# Side-chain substitutions in a minibinder against SKP1-like protein 16

The binder covers a largely helical surface in the C-terminal part of SKP1-like protein 16 from Camelineae, where nonpolar side chains lie among polar and charged ones. The binder itself has 67 residues and three helices. All structures and binding effects described here are predicted by computation, and none has been measured in a laboratory.

Target sequence: MSSNKIVLTSSDDESFEVEEAVARKLKVIAHMIDDDCADKAIPLENVTGNILALVIEYCKKHVLDDVDDSDDSTEATSENVNEEAKNELRTWDAEFMKEFDMETVMKLILAVNYLNVQDLLGLTCQTVADHMKDMSPEEVRELFNIENDYTPEEEDAIRKENAWAFEDLK

Starting binder sequence: SPENAAEFLRTLFRAFGVDDPDELLRVLQIYFGFSEEQFFRAVSDLFGVPVDEIRRVFEEELRRFRQ

The predicted pose of the binder on its target:
């Protein structure tokens, strides 16, 4: 069967031609395909091309994961093959996220929230949570665009009073 | 979407306050200097969900934990 191609256009006018199965990982796009609204290029006004490329790269790597969950094909040693494939995907996911700065990770969250890419949302959210444990308070406030309401004296007093709580954080 | 915000909050609960969601807010306030309102506003901005809905989602997650 020949594959259908879906064309996505970023906010800065980069075009991406993707297989229908890959495009369906973006649930907003899947709905448009189901409604017969995807026969022309789909403009994505809130996602830049460099971020969209990353979302598409993730979806391409993960398209078979969805199919395997619903696949009725019979495989002789499928348990061993599936376990190795899952380990490869986990390794790939870790390496995929490892090189992004947190600004890029936040932009990915915005994009996958807009496009409704559940698997990547989970991955990006986990990345933020893990990195917050290792970031300074100033870095975390910058990430979330939050002003510090405490004076330096208040900060110092709070930290001294609660040092035991921060010793237990991993 | 509210569902996406809930996923983010659950992820933070697991990372920081696995045993008690109330500890998440305490950790954020004490360690990072966030007020509760500032945190809910930040999540609201990230997921495009009104602050009141974020507060409701957080309270629902807290209620589920107390089960």
């Amino acid at each position: 069967m020949s594959s259908n191609k879906i064309v996505l256009t970023s906010s800065d006018d980069e075009s991406f031609e993707v297989e229908e199965a890959v495009a369906r990982k973006l649930k907003v796009i899947a709905h448009m395909i189901d409604d017969d609204c995807a026969d022309k290029a789909i403009p994505l006004e809130n996602v830049t091309g460099n971020i969209l490329a990353l979302v598409i790269e993730y979806c391409k790597k993960h398209v078979l994961d969805d199919v395997d969950d619903s696949d009725d094909s019979t495989e002789a040693t499928s348990e061993n093959v599936n376990e190795e494939a899952k380990n490869e995907l986990r390794t790939w996911d870790a390496e995929f996220m490892k090189e992004f700065d947190m600004e890029t990770v936040m932009k990915l969250i915005l994009a996958v929230n807009y496009l409704n890419v559940q698997d990547l949302l989970g991955l990006t959210c986990q990345t933020v949570a893990d990195h917050m444990k290792d970031m300074s308070p100033e870095e975390v406030r910058e990430l979330f665009n939050i002003e510090n309401d405490y004076t330096p004296e208040e900060e110092d007093a709070i930290r001294k009073e609660n040092a035991w709580a921060f010793e237990d954080l991993k | 979407s509210p569902e996406n915000a809930a996923e983010f909050l659950r992820t933070l609960f697991r990372a920081f306050g696995v045993d008690d969601p109330d500890e998440l807010l305490r950790v954020l306030q004490i360690y990072f200097g966030f007020s509760e309102e500032q945190f809910f506003r930040a999540v609201s901005d990230l997921f495009g969900v009104p602050v009141d809905e974020i507060r409701r989602v957080f309270e629902e997650e807290l209620r589920r934990f107390r089960q």

In the starting model, binder helix 1 runs along the target from N113 to K133. Helix 2 meets the target around P137 and R141 and reaches its C-terminal tail, while helix 3 lies against M106, I109, L110, F144 and I146. Throughout, residues numbered above 100 belong to the target and the others to the binder. Each candidate is made from, and compared with, the best design so far, called the incumbent.

## 1. L28→P and L46→V

This pair is disfavored by the calculation. In helix 3, L46 reaches target M106, I109 and L110, whereas the shorter valine retains only M106. L28 hardly meets the target, but proline lacks a backbone NH and may distort helix 2, whose V27 and I30 lose contacts with the target's tail. Either substitution could be responsible.

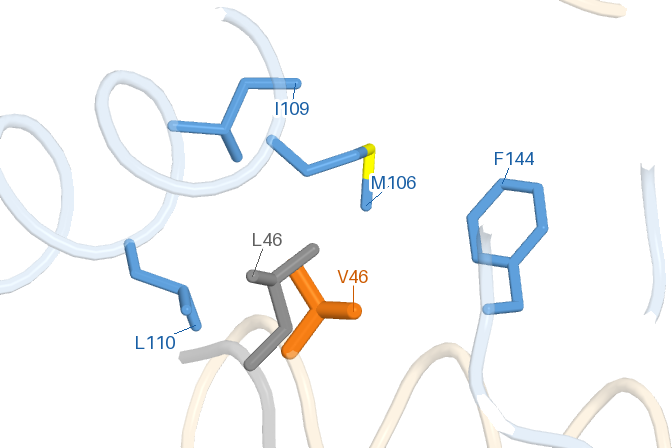
L46→V beside target M106, I109 and L110, with the old side chain gray, the new one orange and target residues blue. Only one of the repeated predictions is pictured each time, with dashes for its possible hydrogen bonds; the text counts only contacts that most of the models share.

## 2. A15→S and F16→M

The calculation shows essentially no preference, and the incumbent stays. In helix 1, serine gives up alanine's contact with target A129, adds a hydrogen bond to D130 and keeps the backbone bond to K133. Methionine preserves the nonpolar contact of F16 with M132 but lets go of K133. Gains and losses may roughly cancel.

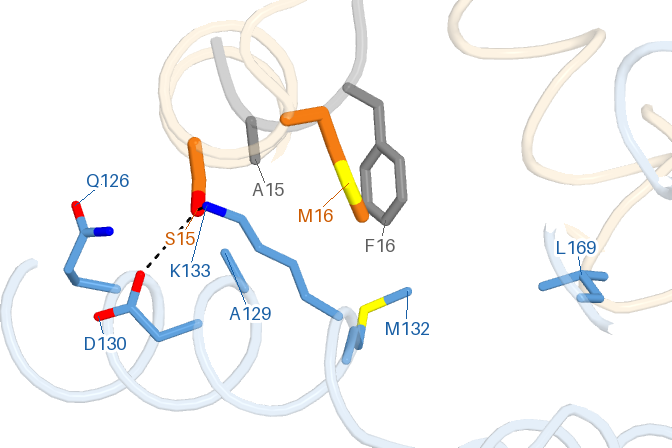
A15→S and F16→M near target A129, D130, M132 and K133.

## 3. F34→I

F34→I is favored by the calculation and enters the incumbent. In the loop between helices 2 and 3, phenylalanine touches target V140, R141 and I146. Isoleucine keeps R141 and I146, and binder A42 also loses its contact with I146. The contacts alone do not explain the gain, although a compact, branched side chain may sit more comfortably here than a ring.

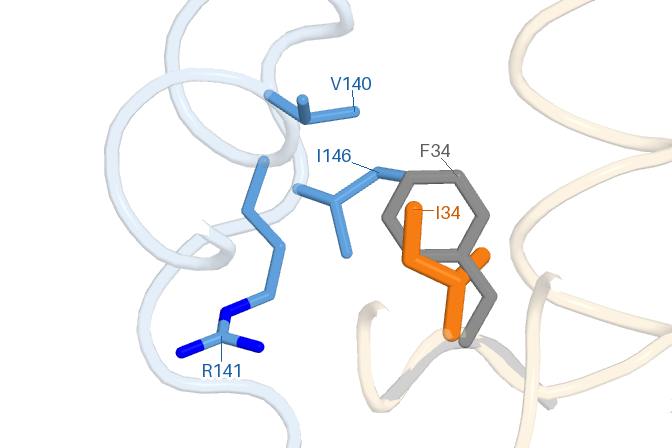
F34→I with target V140, R141 and I146, the old binder laid onto the new pose.

## 4. L12→Y and A42→S

The calculation strongly disfavors this candidate. Tyrosine in helix 1 contacts target M132 in place of A129, and binder F8 comes away from V128, suggesting that the larger ring disturbs the local fit. Serine in helix 3 keeps F144 and adds I146, but brings a hydroxyl into nonpolar surroundings, which may also carry a cost.

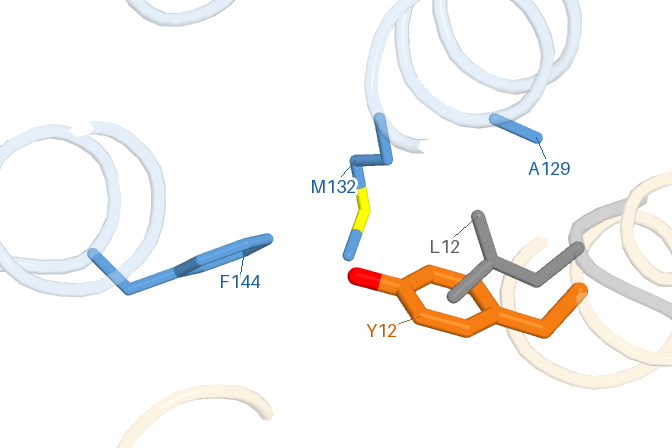
L12→Y among target A129, M132 and F144.

## 5. T11→S and F47→W

These substitutions are disfavored by the calculation. Serine stays against target C125 and Q126 and forms hydrogen bonds with Q126. Tryptophan extends the reach of position 47 from I109 and N113 to L121 and C125. However, its helix 3 neighbors lose their hold, A42 on F144 and L46 on I109 and L110. The bulky indole may make its contacts at their expense.

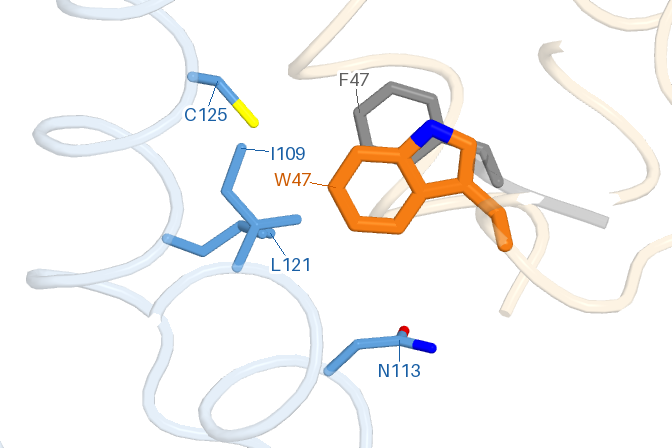
F47→W with target I109, N113, L121 and C125.

## 6. N4→P and Y31→L

The pair is heavily disfavored. Near the start of helix 1, N4 hydrogen-bonds to target N113; proline still touches N113 and L121 but has no amide side chain to make that bond. Binder S1 loses its backbone bond to N113 as well. Position 31 in helix 2 only grazes the target before and after, so the lost polar bonds are the likelier cause.

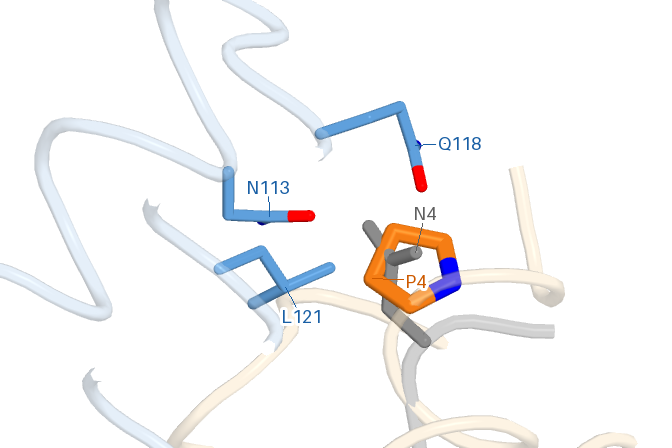
N4→P beside target N113, Q118 and L121.

## 7. L12→W and L46→E

By the calculation, this candidate is disfavored by a wide margin. Tryptophan adds target V128, M132 and F144 to leucine's contact with A129, yet binder F8 loses V128, as it does in the tyrosine candidate. Glutamate loses M106 and places a carboxylate against I109 and L110, which offer it no polar partner. Crowding and a poorly solvated charge are both plausible penalties.

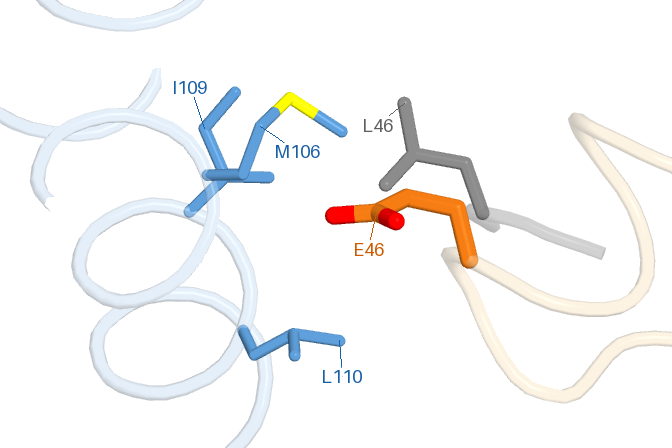
L46→E against target M106, I109 and L110.

## 8. D22→L and F32→Y

The calculation favors this candidate, which becomes the incumbent. Both positions are in helix 2, and 22 has no lasting target contact with either residue. Tyrosine keeps the contact with target V140 and the backbone bond to R141, adds P137, and hydrogen-bonds to the backbone of M132. Binder L12 also gains M132. A hydroxyl satisfying a backbone group is an attractive explanation, though it is not tested apart from D22→L.

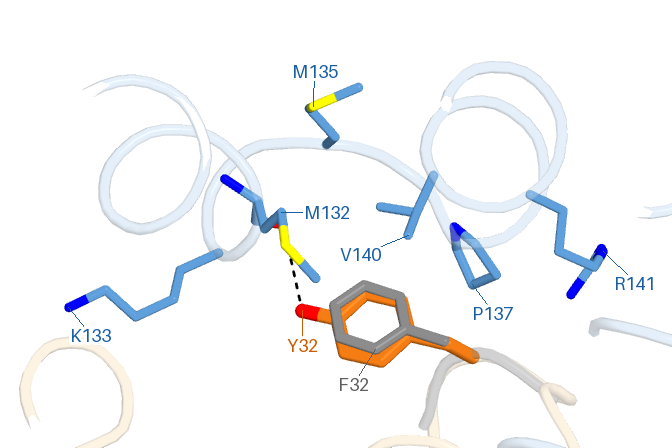
F32→Y with target M132, P137, V140 and R141, the old binder laid onto the new pose.

## 9. E23→R and Q38→F

This combination is disfavored by the calculation. Position 23 in helix 2 stays clear of the target, so its charge reversal would act indirectly. In helix 3, phenylalanine keeps glutamine's contact with target I146 and adds D149. A ring cannot donate the hydrogen bond that Q38 makes to this carboxylate in some models, and may suit the partly polar loop less well.

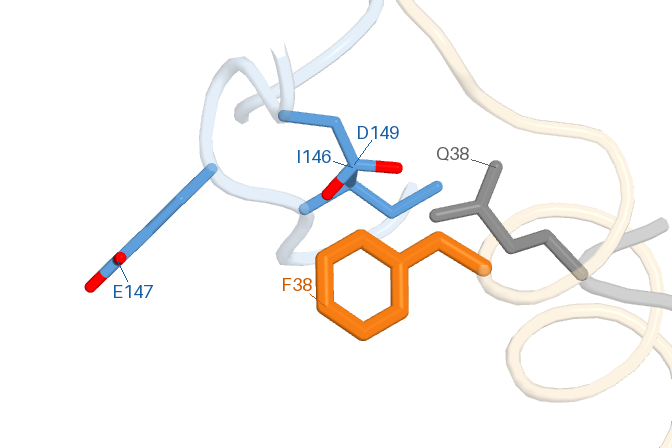
Q38→F near target I146, E147 and D149.

## 10. L12→S and I30→W

Here the calculation strongly disfavors the change. Leucine 12 rests against target A129 and M132, whereas serine scarcely reaches A129 and probably leaves a gap. In helix 2, tryptophan keeps N162 and gains a backbone hydrogen bond to it, but loses F166. With the aromatic variants, this suggests that position 12 needs a medium-sized nonpolar residue, although each variant carries a second substitution.

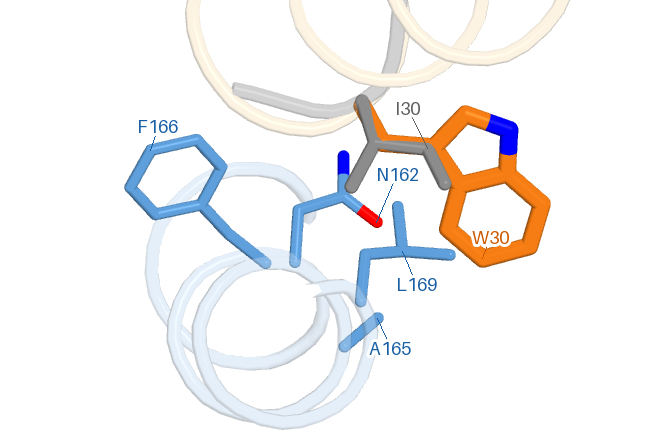
I30→W beside target N162, A165 and F166.

## 11. E36→P

E36→P is neither favored nor disfavored, and is not kept. Neither side chain makes a persistent target contact. The site lies at the start of helix 3, where proline is generally easier to accommodate than in mid-helix. Binder L12 loses target M132 and Y31 loses F166 without evident cost.

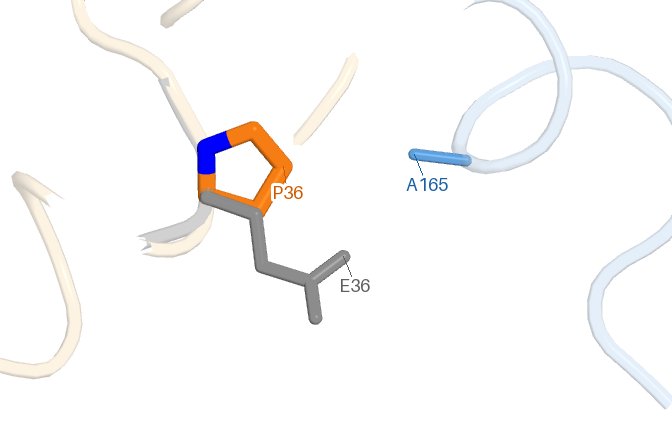
E36→P with target A165, the old binder laid onto the new pose.

## 12. I30→L and L46→I

The calculation rates this candidate about level with the incumbent, which remains. Leucine at 30 gives up target N162 and F166, suggesting that these tail contacts contribute little. Isoleucine at 46 keeps M106 and exchanges I109 and L110 for F144. Retaining leucine's volume and nonpolar character may be enough at this site.

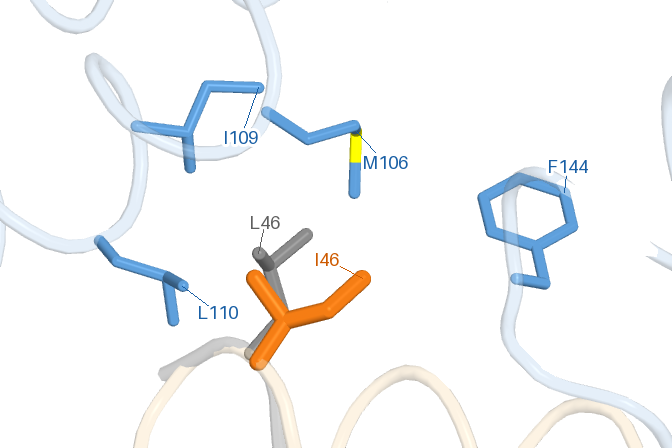
L46→I among target M106, I109, L110 and F144.

## 13. Y32→I and D45→E

This pair is sharply disfavored by the calculation. Isoleucine retains only target V140, losing P137 and the hydrogen bonds with M132 and R141. The conservative exchange at 45, in helix 3, leaves a glancing contact with L110 as it is. Removal of the tyrosine's ring and hydroxyl is therefore the more probable cause.

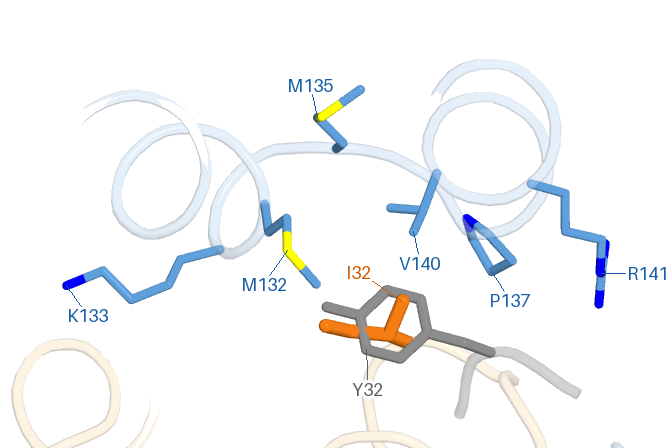
Y32→I with target M132, P137, V140 and R141.

## 14. E7→D

The calculation is effectively indifferent to E7→D, so the incumbent stands. In helix 1, glutamate only brushes target Q118, L121 and G122, and the shorter aspartate brushes just Q118. Neither acid appears to engage this surface enough for its length to matter.

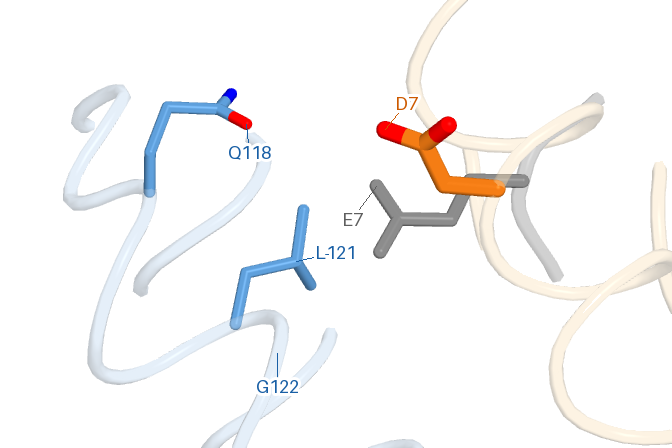
E7→D near target Q118, L121 and G122.

## 15. T11→M and E23→W

The candidate is disfavored by the calculation. Methionine adds target G122 to threonine's contacts with C125 and Q126, and tryptophan reaches A165 from a previously unengaged position. Meanwhile, binder F47 moves from I109 and N113 to C125, and S1 loses its bond to N113. The additions may not make up for the loosening around N113.

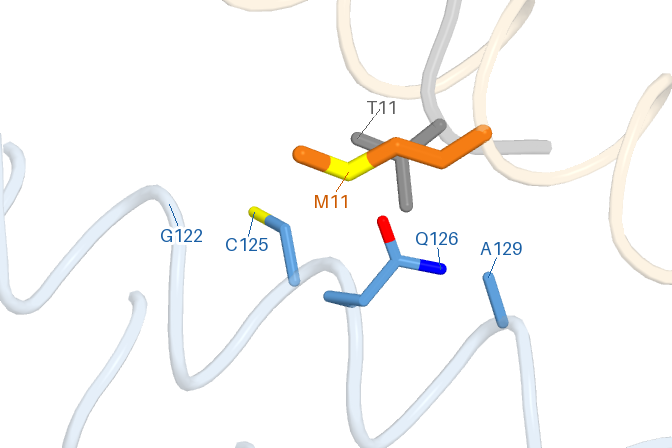
T11→M beside target G122, C125 and Q126.

## 16. N4→E and F47→Q

The calculation strongly disfavors this pair and yields no reliable binding pose, so new contacts cannot be assigned. In the incumbent, N4 hydrogen-bonds to target N113 and Q118, while F47 lies against I109 and N113. Replacing an amide with an acid and a ring with a polar chain plausibly undermines this shared site from both sides.

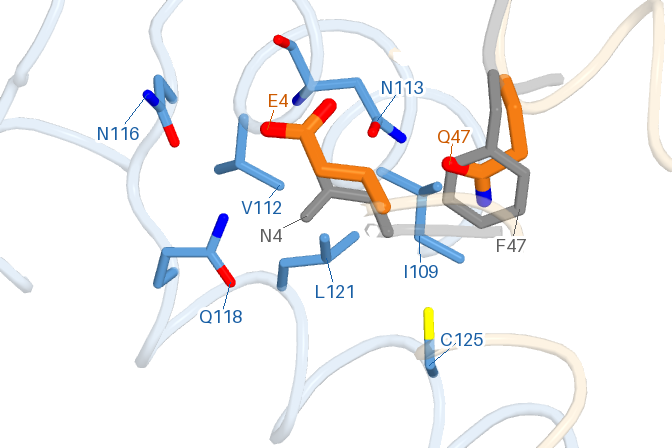
N4→E and F47→Q, in an uncertain pose, with target I109, N113, Q118 and L121.

## 17. F16→Q and L46→V

Together these substitutions are heavily disfavored. Glutamine only skims target M132 and K133, which phenylalanine contacts firmly, and valine falls short of steady contact with M106, I109 and L110. Methionine at 16 and isoleucine at 46 appear in neutral candidates, so the likely problem is too little nonpolar bulk at one or both sites.

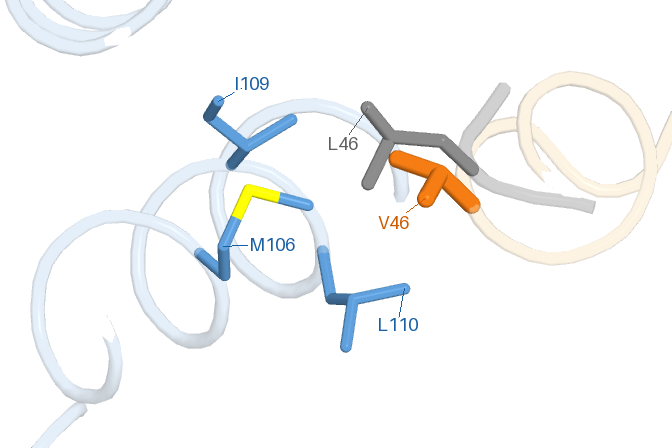
L46→V with target M106, I109 and L110.

## 18. A15→K and I34→R

The calculation disfavors this candidate. Lysine forms a salt bridge with target D130 but lacks alanine's backbone bond to K133. Arginine leaves R141 and I146 for D149, Y150 and a salt bridge with E154. The pose shifts, and binder Y32 loses P137 and its bond to the M132 backbone. The new charge pairs apparently fail to compensate for the original fit.

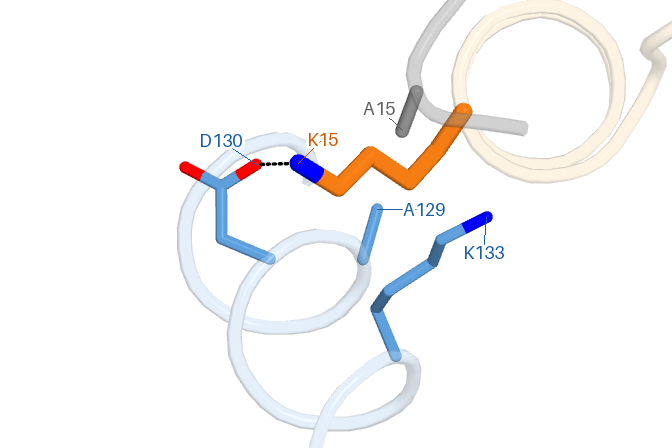
A15→K near target A129, D130 and K133.

## 19. E7→F and Y31→R

This candidate is favored by the calculation and replaces the incumbent. Where glutamate makes only fleeting contact, phenylalanine lies against target L121, G122 and C125; glycine's lack of a side chain plausibly leaves room for the ring. Arginine gives up tyrosine's contact with F166 to lie along K133 and hydrogen-bond to its backbone, and binder Y32 settles against M132. Both substitutions may contribute.

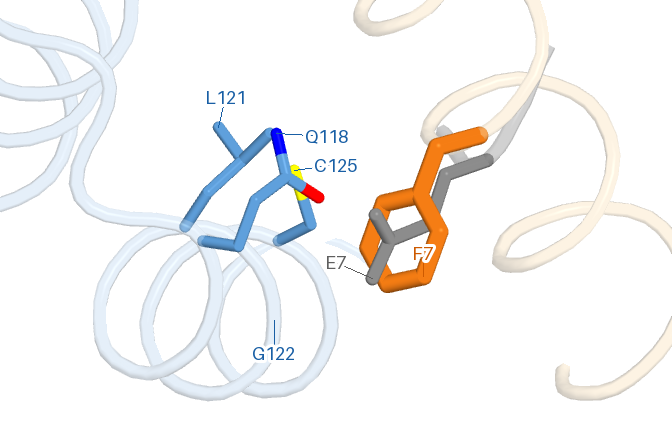
E7→F with target Q118, L121, G122 and C125.

## The final design and what the predictions favor

The best design overall carries E7→F, D22→L, Y31→R, F32→Y and F34→I. The calculation favors it strongly over the start and models its interface with confidence. Only F34→I is assessed alone.

Final binder sequence: SPENAAFFLRTLFRAFGVDDPLELLRVLQIRYGISEEQFFRAVSDLFGVPVDEIRRVFEEELRRFRQ

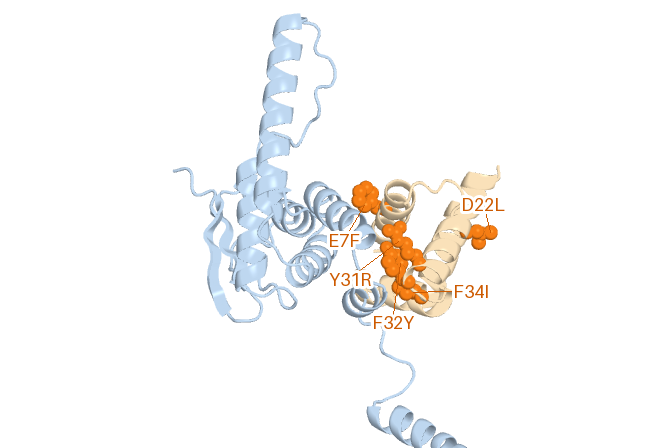
The final complex, with the target pale blue, the binder pale orange and the side chains that differ from the start as orange spheres.

The predictions favor a nonpolar face on helix 1: F7 and F8 over target L121, C125 and V128, threonine at 11, leucine at 12, a small residue at 15, and phenylalanine or methionine at 16 against M132. On helix 3, they favor leucine or isoleucine at 46 near M106 and phenylalanine at 47 against I109. In the loop, compact I34 suits R141 and I146.

The favored polar groups have definite partners. N4 bonds to target N113 and Q118, and R31 and Y32 to the backbone of K133 and M132. Contacts with the target's tail appear dispensable.

Since most substitutions come in pairs, the cautions are inferences. The predictions argue against aromatic or very small residues at 12, valine or a charge at 46, glutamine at 16 or 47, and replacing N4 or removing the ring at 32. Extra bulk and salt bridges are not favored when they displace the contacts that seat the binder.